# Side-chain changes in a minibinder against ribonuclease VapC

The target, ribonuclease VapC from Verrucomicrobiota: MNHWVFLDASFWIALRDKREPAHSRAVMLTRQLLNMRQGFVYTSFILAETYAYFCRSIPIRLQVLDDAEKNPVMRWEPVLAEDEQEARRLLRRYVDKSFSYCDALSMVVMRRLGLERVATFDDHFRQIGGFGLIGPETDYRQRY

The starting minibinder, 87 residues long: MSLKEKLEKMIEKAMKDESLRDSILDKIEEMAENYRGEEYQEFKKILQEIYEKVESGGDPRLAFLLGILLADLDLYDPDEFEKRKKR

The site was a largely helical face of the target, with hydrophobic L15, L34 and V73 bordered by basic R16, K18, R31 and R37. Binder helix 4 lay across it, presenting R61, F64, L65 and I68, while helix 2 formed salt bridges from E18 to target R37 and from D26 to target R31.

Every structure and outcome here was computed, and none was confirmed by experiment. Each variant was compared with the parent sequence, meaning the best design up to that point.

## 1. E18L, D22E, E55K

With E18L, D22E and E55K, predicted affinity fell sharply. Leucine could not keep the salt bridge to target R37, and the longer E22 still lay against target R31 but lost the hydrogen bond to N35. K55 made no lasting contact. Helix 2's lost polar pairings probably mattered, despite new hydrogen bonds elsewhere.

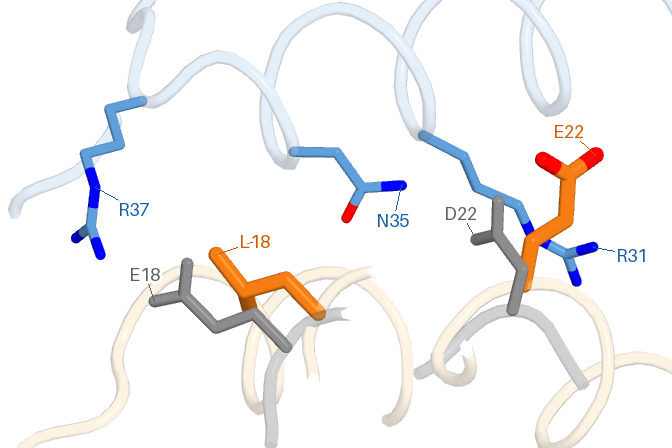
D22E and E18L near target R31, N35 and R37, with old side chains gray, new ones orange and target residues blue. Dashes in these pictures mark polar contacts in a single prediction; the description keeps to bonds found in a majority of the models.

## 2. A63K, L65D, Y76M

Following A63K, L65D and Y76M, the binder was expected to bind far less tightly, and it could not be placed reliably. In the parent, L65 rested on target L34 and R31, Y76 lay on target K18, and A63 only grazed target N71. A carboxylate against L34 was a plausible culprit, since burying charge is costly.

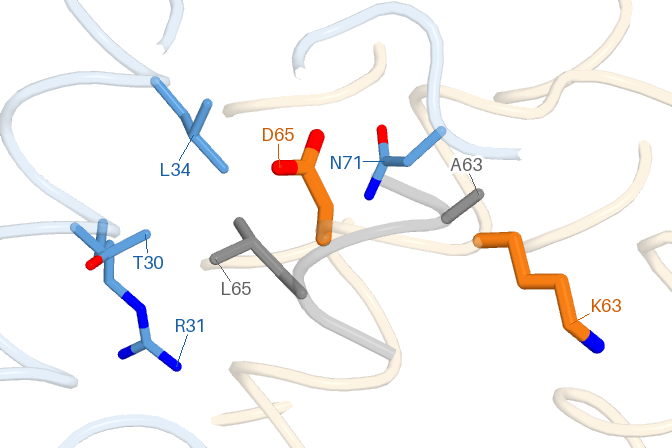
L65D and A63K with target T30, R31, L34 and N71.

## 3. E18Y, R61K, L65M

By the model's reckoning, the E18Y, R61K, L65M variant was a much weaker binder, with no dependable docked position. Tyrosine removed the charge that had paired with target R37. The other changes looked conservative, but both affected residues covering target L34, and R61 had also hydrogen-bonded to the target backbone at R37.

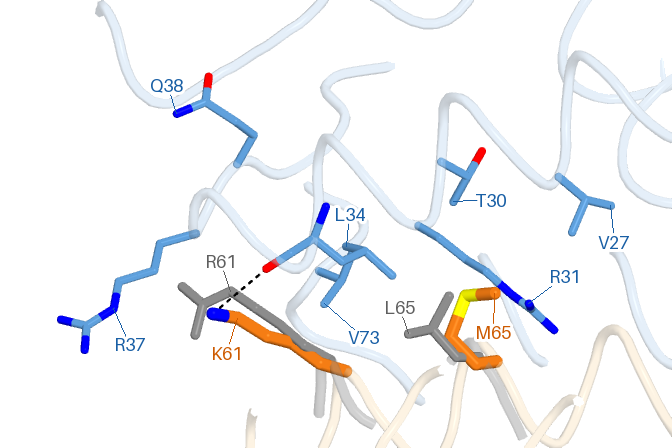
R61K and L65M with target residues including R31, L34, R37 and V73.

## 4. E55Y, I68D, L75D

For E55Y, I68D and L75D, the prediction was greatly reduced binding. No trustworthy complex emerged. Binder E55 and L75 had been marginal contacts, whereas I68 sat on target L15, so charging that hydrophobic contact seemed the likeliest problem.

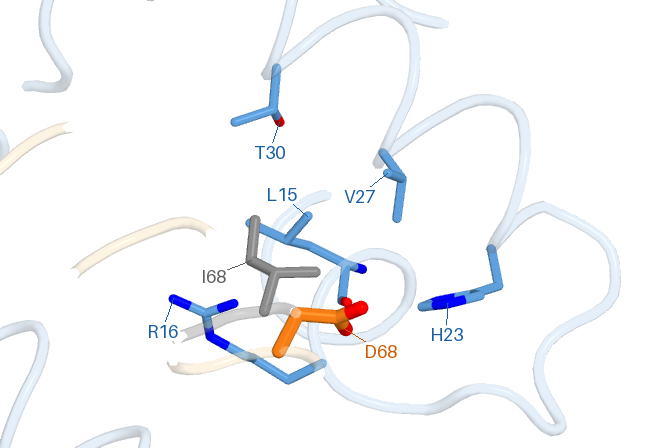
I68D with target L15, R16, H23, V27 and T30.

## 5. L25I, I68L, Y76I

With L25I, I68L and Y76I, computed affinity dropped steeply. I25 still met target R31 and L68 still met target L15, but I76 only brushed target K18, and binder F64 lost target M74. Helix 2 even gained salt bridges to R31. The contacts did not readily explain so large a loss.

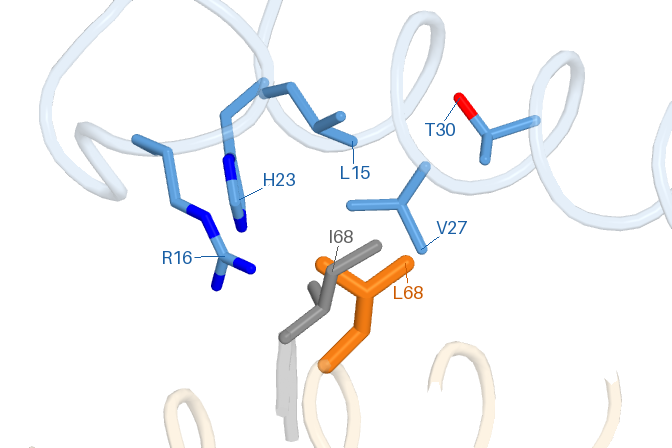
I68L with target L15 and nearby R16, H23, V27 and T30.

## 6. L65E, D72E, Y76F

After L65E, D72E and Y76F, modelled binding was far looser and the binder's position was unresolved. An acid again replaced the leucine on target L34. The longer E72 may also have disturbed the hydrogen bond from D72 to target H23, while F76 kept the ring that had rested on target K18.

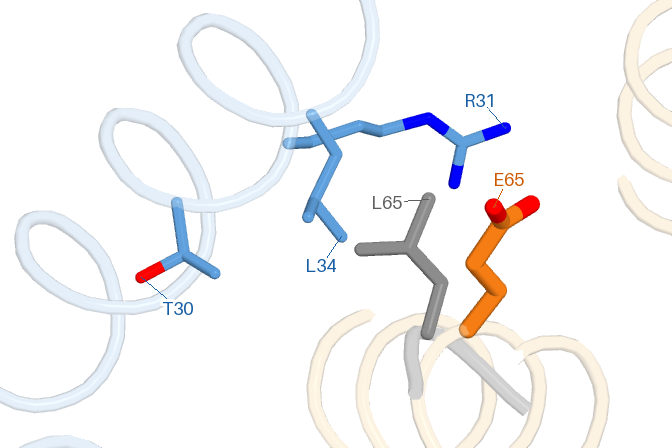
L65E with target T30, R31 and L34.

## 7. E55Y, R61Q, A71E

The model rated the E55Y, R61Q, A71E variant far below its parent. Y55 gained packing on target K70 and N71 and a hydrogen bond to the K70 backbone, and E71 reached target I60. Q61 kept target L34 and V73 but lost R37, including the backbone hydrogen bond. That loss, or an acid against hydrophobic I60, may have outweighed the gains.

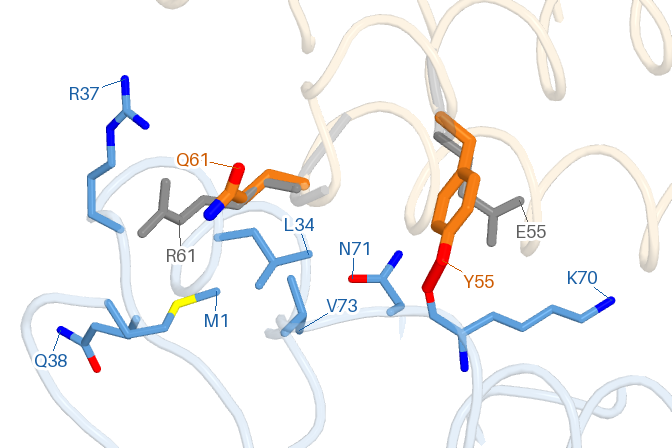
R61Q and E55Y with target residues including L34, R37, K70, N71 and V73.

## 8. R61K, F64H, G67T

The predicted effect of R61K, F64H and G67T was a severe loss of binding, with no credible placement. F64 had filled a pocket lined by target L15, T30, L34, V73 and M74, which a smaller, polar histidine would presumably suit poorly. Threonine also added bulk where glycine had passed close to target R16.

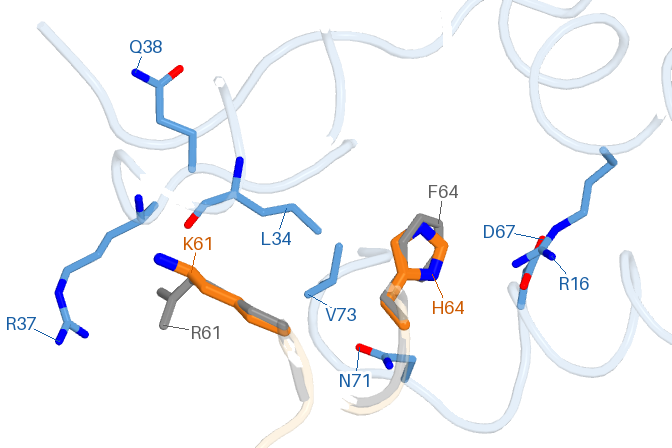
F64H and R61K, laid onto the parent's pose, with target residues including L34, R37, D67 and V73.

## 9. E18N, D26R, R61K

With E18N, D26R and R61K, predicted affinity fell a long way, and the docking was uncertain. The first two changes removed the acids paired with target R37 and R31. Judging from the parent, R26 would have faced a like charge in R31, so lysine at binder position 61 could not be singled out.

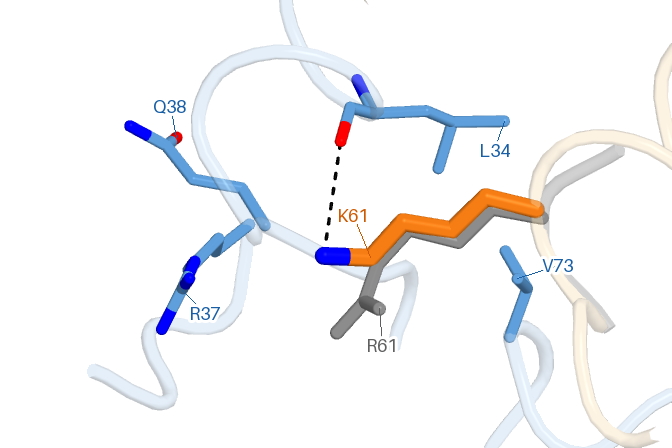
R61K with target L34, R37, Q38 and V73.

## 10. D26T, E29I, L65Q

Following D26T, E29I and L65Q, the binder was expected to hold much less tightly and found no convincing position. Two acids near target R31 were gone, including its salt-bridge partner D26, and a polar amide replaced the leucine on R31 and L34. Charge pairing and packing probably suffered together.

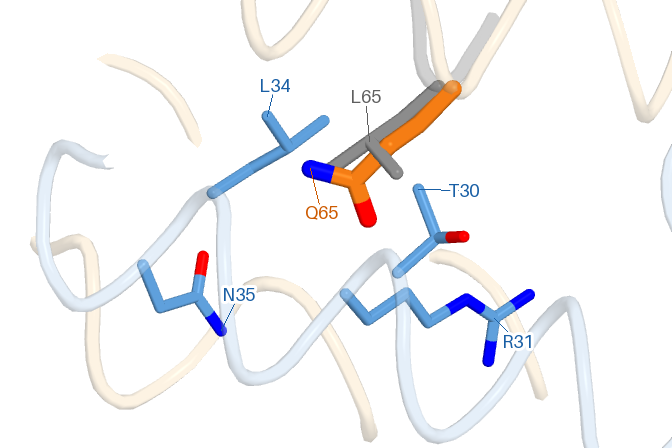
L65Q with target T30, R31, L34 and N35.

## 11. Y51R, E55L, A71S

By the model's reckoning, the Y51R, E55L, A71S variant was a much stronger binder, and it became the parent sequence. Y51 had made no lasting contact, but R51 formed a salt bridge with target D67. L55 lay against target K70 and N71, where glutamate had only grazed K70. S71 hydrogen-bonded to target R16 and Q63 and nestled against I60, whereas alanine had hardly reached R16.

Binder D22 also gained a salt bridge to target R31 and F64 reached target F40, although R61 lost its backbone hydrogen bond. All three changed positions had been little used, so the gain plausibly came from widening the interface, with no single change creditable alone.

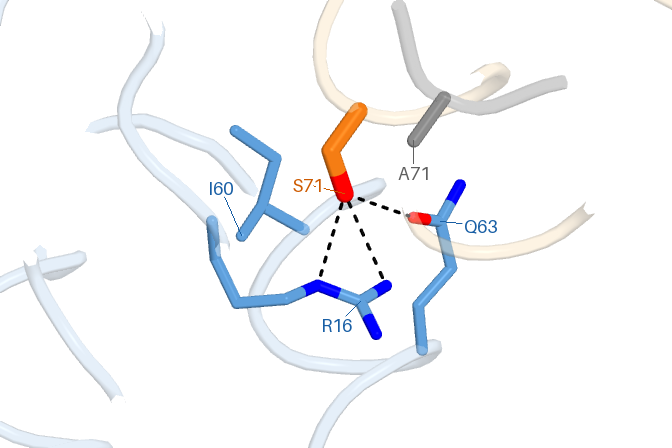
A71S with target R16, I60 and Q63.

## 12. L25I, I68T, D72H

For L25I, I68T and D72H, the prediction was much weaker binding. Binder position 25 stayed peripheral. T68 still touched target L15, now with a partly polar side chain, and H72 kept target K18 but lost the hydrogen bond to H23. Packing from binder L65 and L75 also diminished, suggesting that helix 4 sat less snugly.

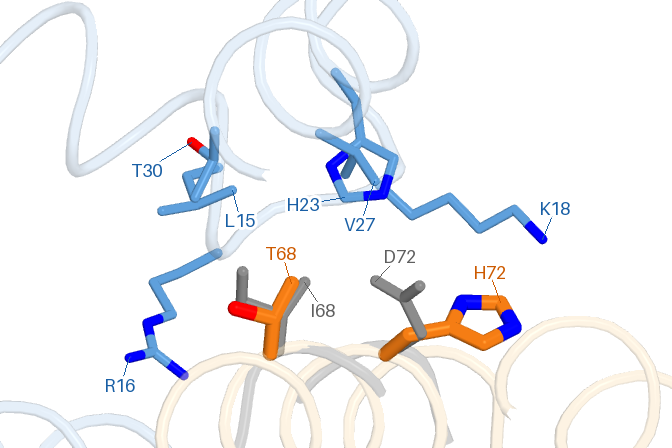
I68T and D72H with target residues including L15, K18 and H23.

## 13. R61K, L65A, I68M

With R61K, L65A and I68M, computed affinity dropped heavily and the complex was poorly defined. Alanine was probably too short to cover target R31 and L34, and flexible methionine replaced the branched residue on target L15. With lysine at 61, three neighboring turns of binder helix 4 had changed at once.

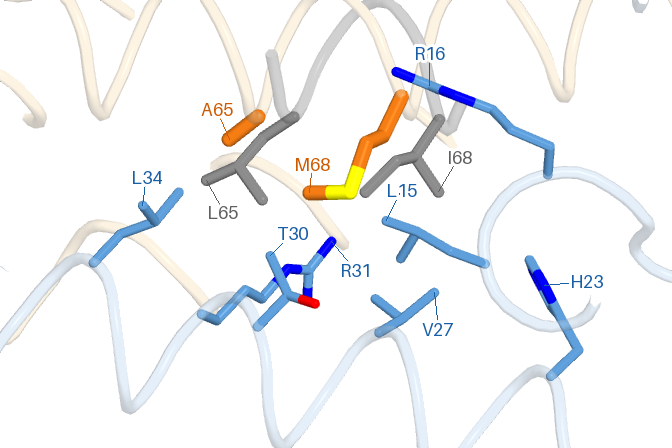
I68M and L65A with target residues including L15, R31 and L34.

## 14. L65S, S71M, L75D

After L65S, S71M and L75D, the binder was predicted to bind less tightly, in a shifted position. S65 scarcely reached target R31 and L34. M71 lay on target I60 and Q63 without serine's hydrogen bonds, and D75 gave up leucine's packing on target D17, K18 and I60. Binder R51 also lost its salt bridge. New contacts after the shift may have cushioned the decline.

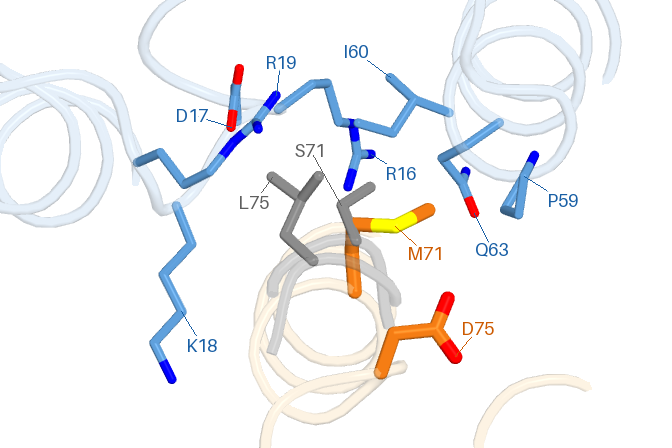
S71M and L75D with target residues including R16, D17, K18, I60 and Q63.

## 15. D26Q, I68D, L75D

The model judged the D26Q, I68D, L75D variant far weaker than its parent. Q26 lost the salt bridge to target R31. D68 gained one to target R16 but left its charge against L15. D75 hydrogen-bonded through the backbone with target R19, yet sat near the like-charged D17. Binder S71 and D74 lost their hydrogen bonds to target Q63, so the new polar contacts apparently came at too high a price.

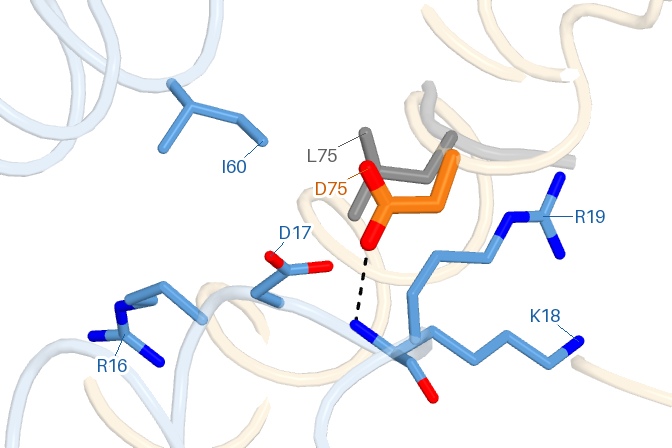
L75D with target R16, D17, K18, R19 and I60.

## 16. E18L, L55D, F64Y

The predicted effect of E18L, L55D and F64Y was a large reduction in binding. L18 touched target R37 without a salt bridge, and D55 let go of target K70 and N71. Y64 kept target L34 and D67 and picked up N71, but lost L15, T30, F40, V73 and M74, suggesting that the pocket had no place for a hydroxyl. Binder R51 lost its salt bridge too.

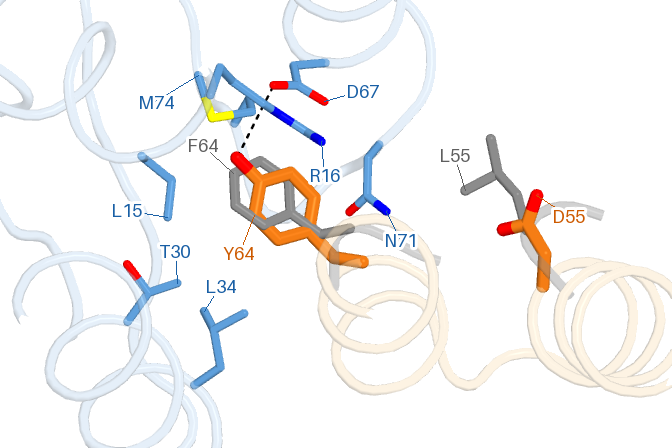
F64Y and L55D with target residues including L15, L34, D67, N71 and M74.

## 17. K45E, I68V, D74E

With K45E, I68V and D74E, predicted affinity rose, and all three were carried into the parent sequence. V68 kept target L15 and added R16, perhaps because the smaller side chain let the helix settle closer. E74 traded a hydrogen bond to target Q63 for packing on I60, while retaining P59. Binder position 45 had no stable contact before or after, so any effect there was presumably indirect.

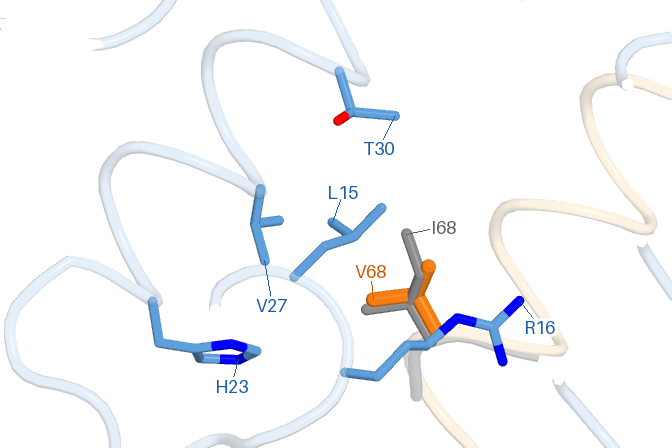
I68V with target L15, R16, H23, V27 and T30.

## 18. R61K, V68I, D72M

Following R61K, V68I and D72M, the binder was expected to bind less tightly. K61 kept target L34 and touched M1, but remained near the like charge of R37. I68 lost valine's contact with target R16, and M72 packed on target K18 and H23 without the hydrogen bond. Binder E18 also lost its salt bridge to R37. The result fitted a preference for valine at 68 without isolating it.

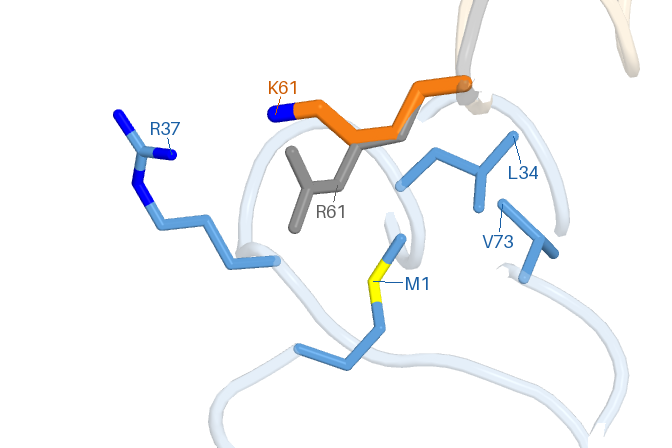
R61K with target M1, L34, R37 and V73.

## The resulting design

Variant 17 was the best overall, carrying K45E, Y51R, E55L, I68V, A71S and D74E. It was predicted to bind far better than the start, with a confidently modelled interface in which binder R51 paired with target D66.

Its sequence: MSLKEKLEKMIEKAMKDESLRDSILDKIEEMAENYRGEEYQEFKEILQEIREKVLSGGDPRLAFLLGVLLSDLELYDPDEFEKRKKR

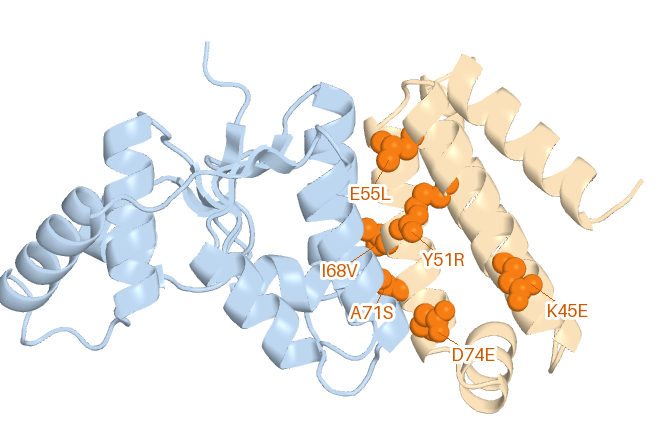
The final complex, with the target pale blue, the binder pale orange and side chains that differ from the start as orange spheres.

## What this target wants from a binder

The predictions favored a hydrophobic core on binder helix 4: F64 in the pocket formed by target L15, L34, F40, V73 and M74, L65 on target R31 and L34, V68 on target L15 and R16, and L75 against target K18 and I60. Binder R61 covered the edge at target L34 and R37.

Around that core, they favored acids at binder positions 18, 22 and 26 facing target R37 and R31, and D72 for hydrogen bonding to target H23. The better designs also had a small hydroxyl side chain at 71 for target R16 and Q63, leucine at 55 against target K70 and N71, and arginine at 51 near target D66 and D67. The best added glutamate at 74, against target P59 and I60.

The predictions disfavored polar or charged residues at binder positions 64, 65, 68 and 75, removal of the acids at 18 and 26, and replacement of R61. Because changes always came in threes, these preferences rest on recurring patterns and modelled contacts, and none was established for one position alone.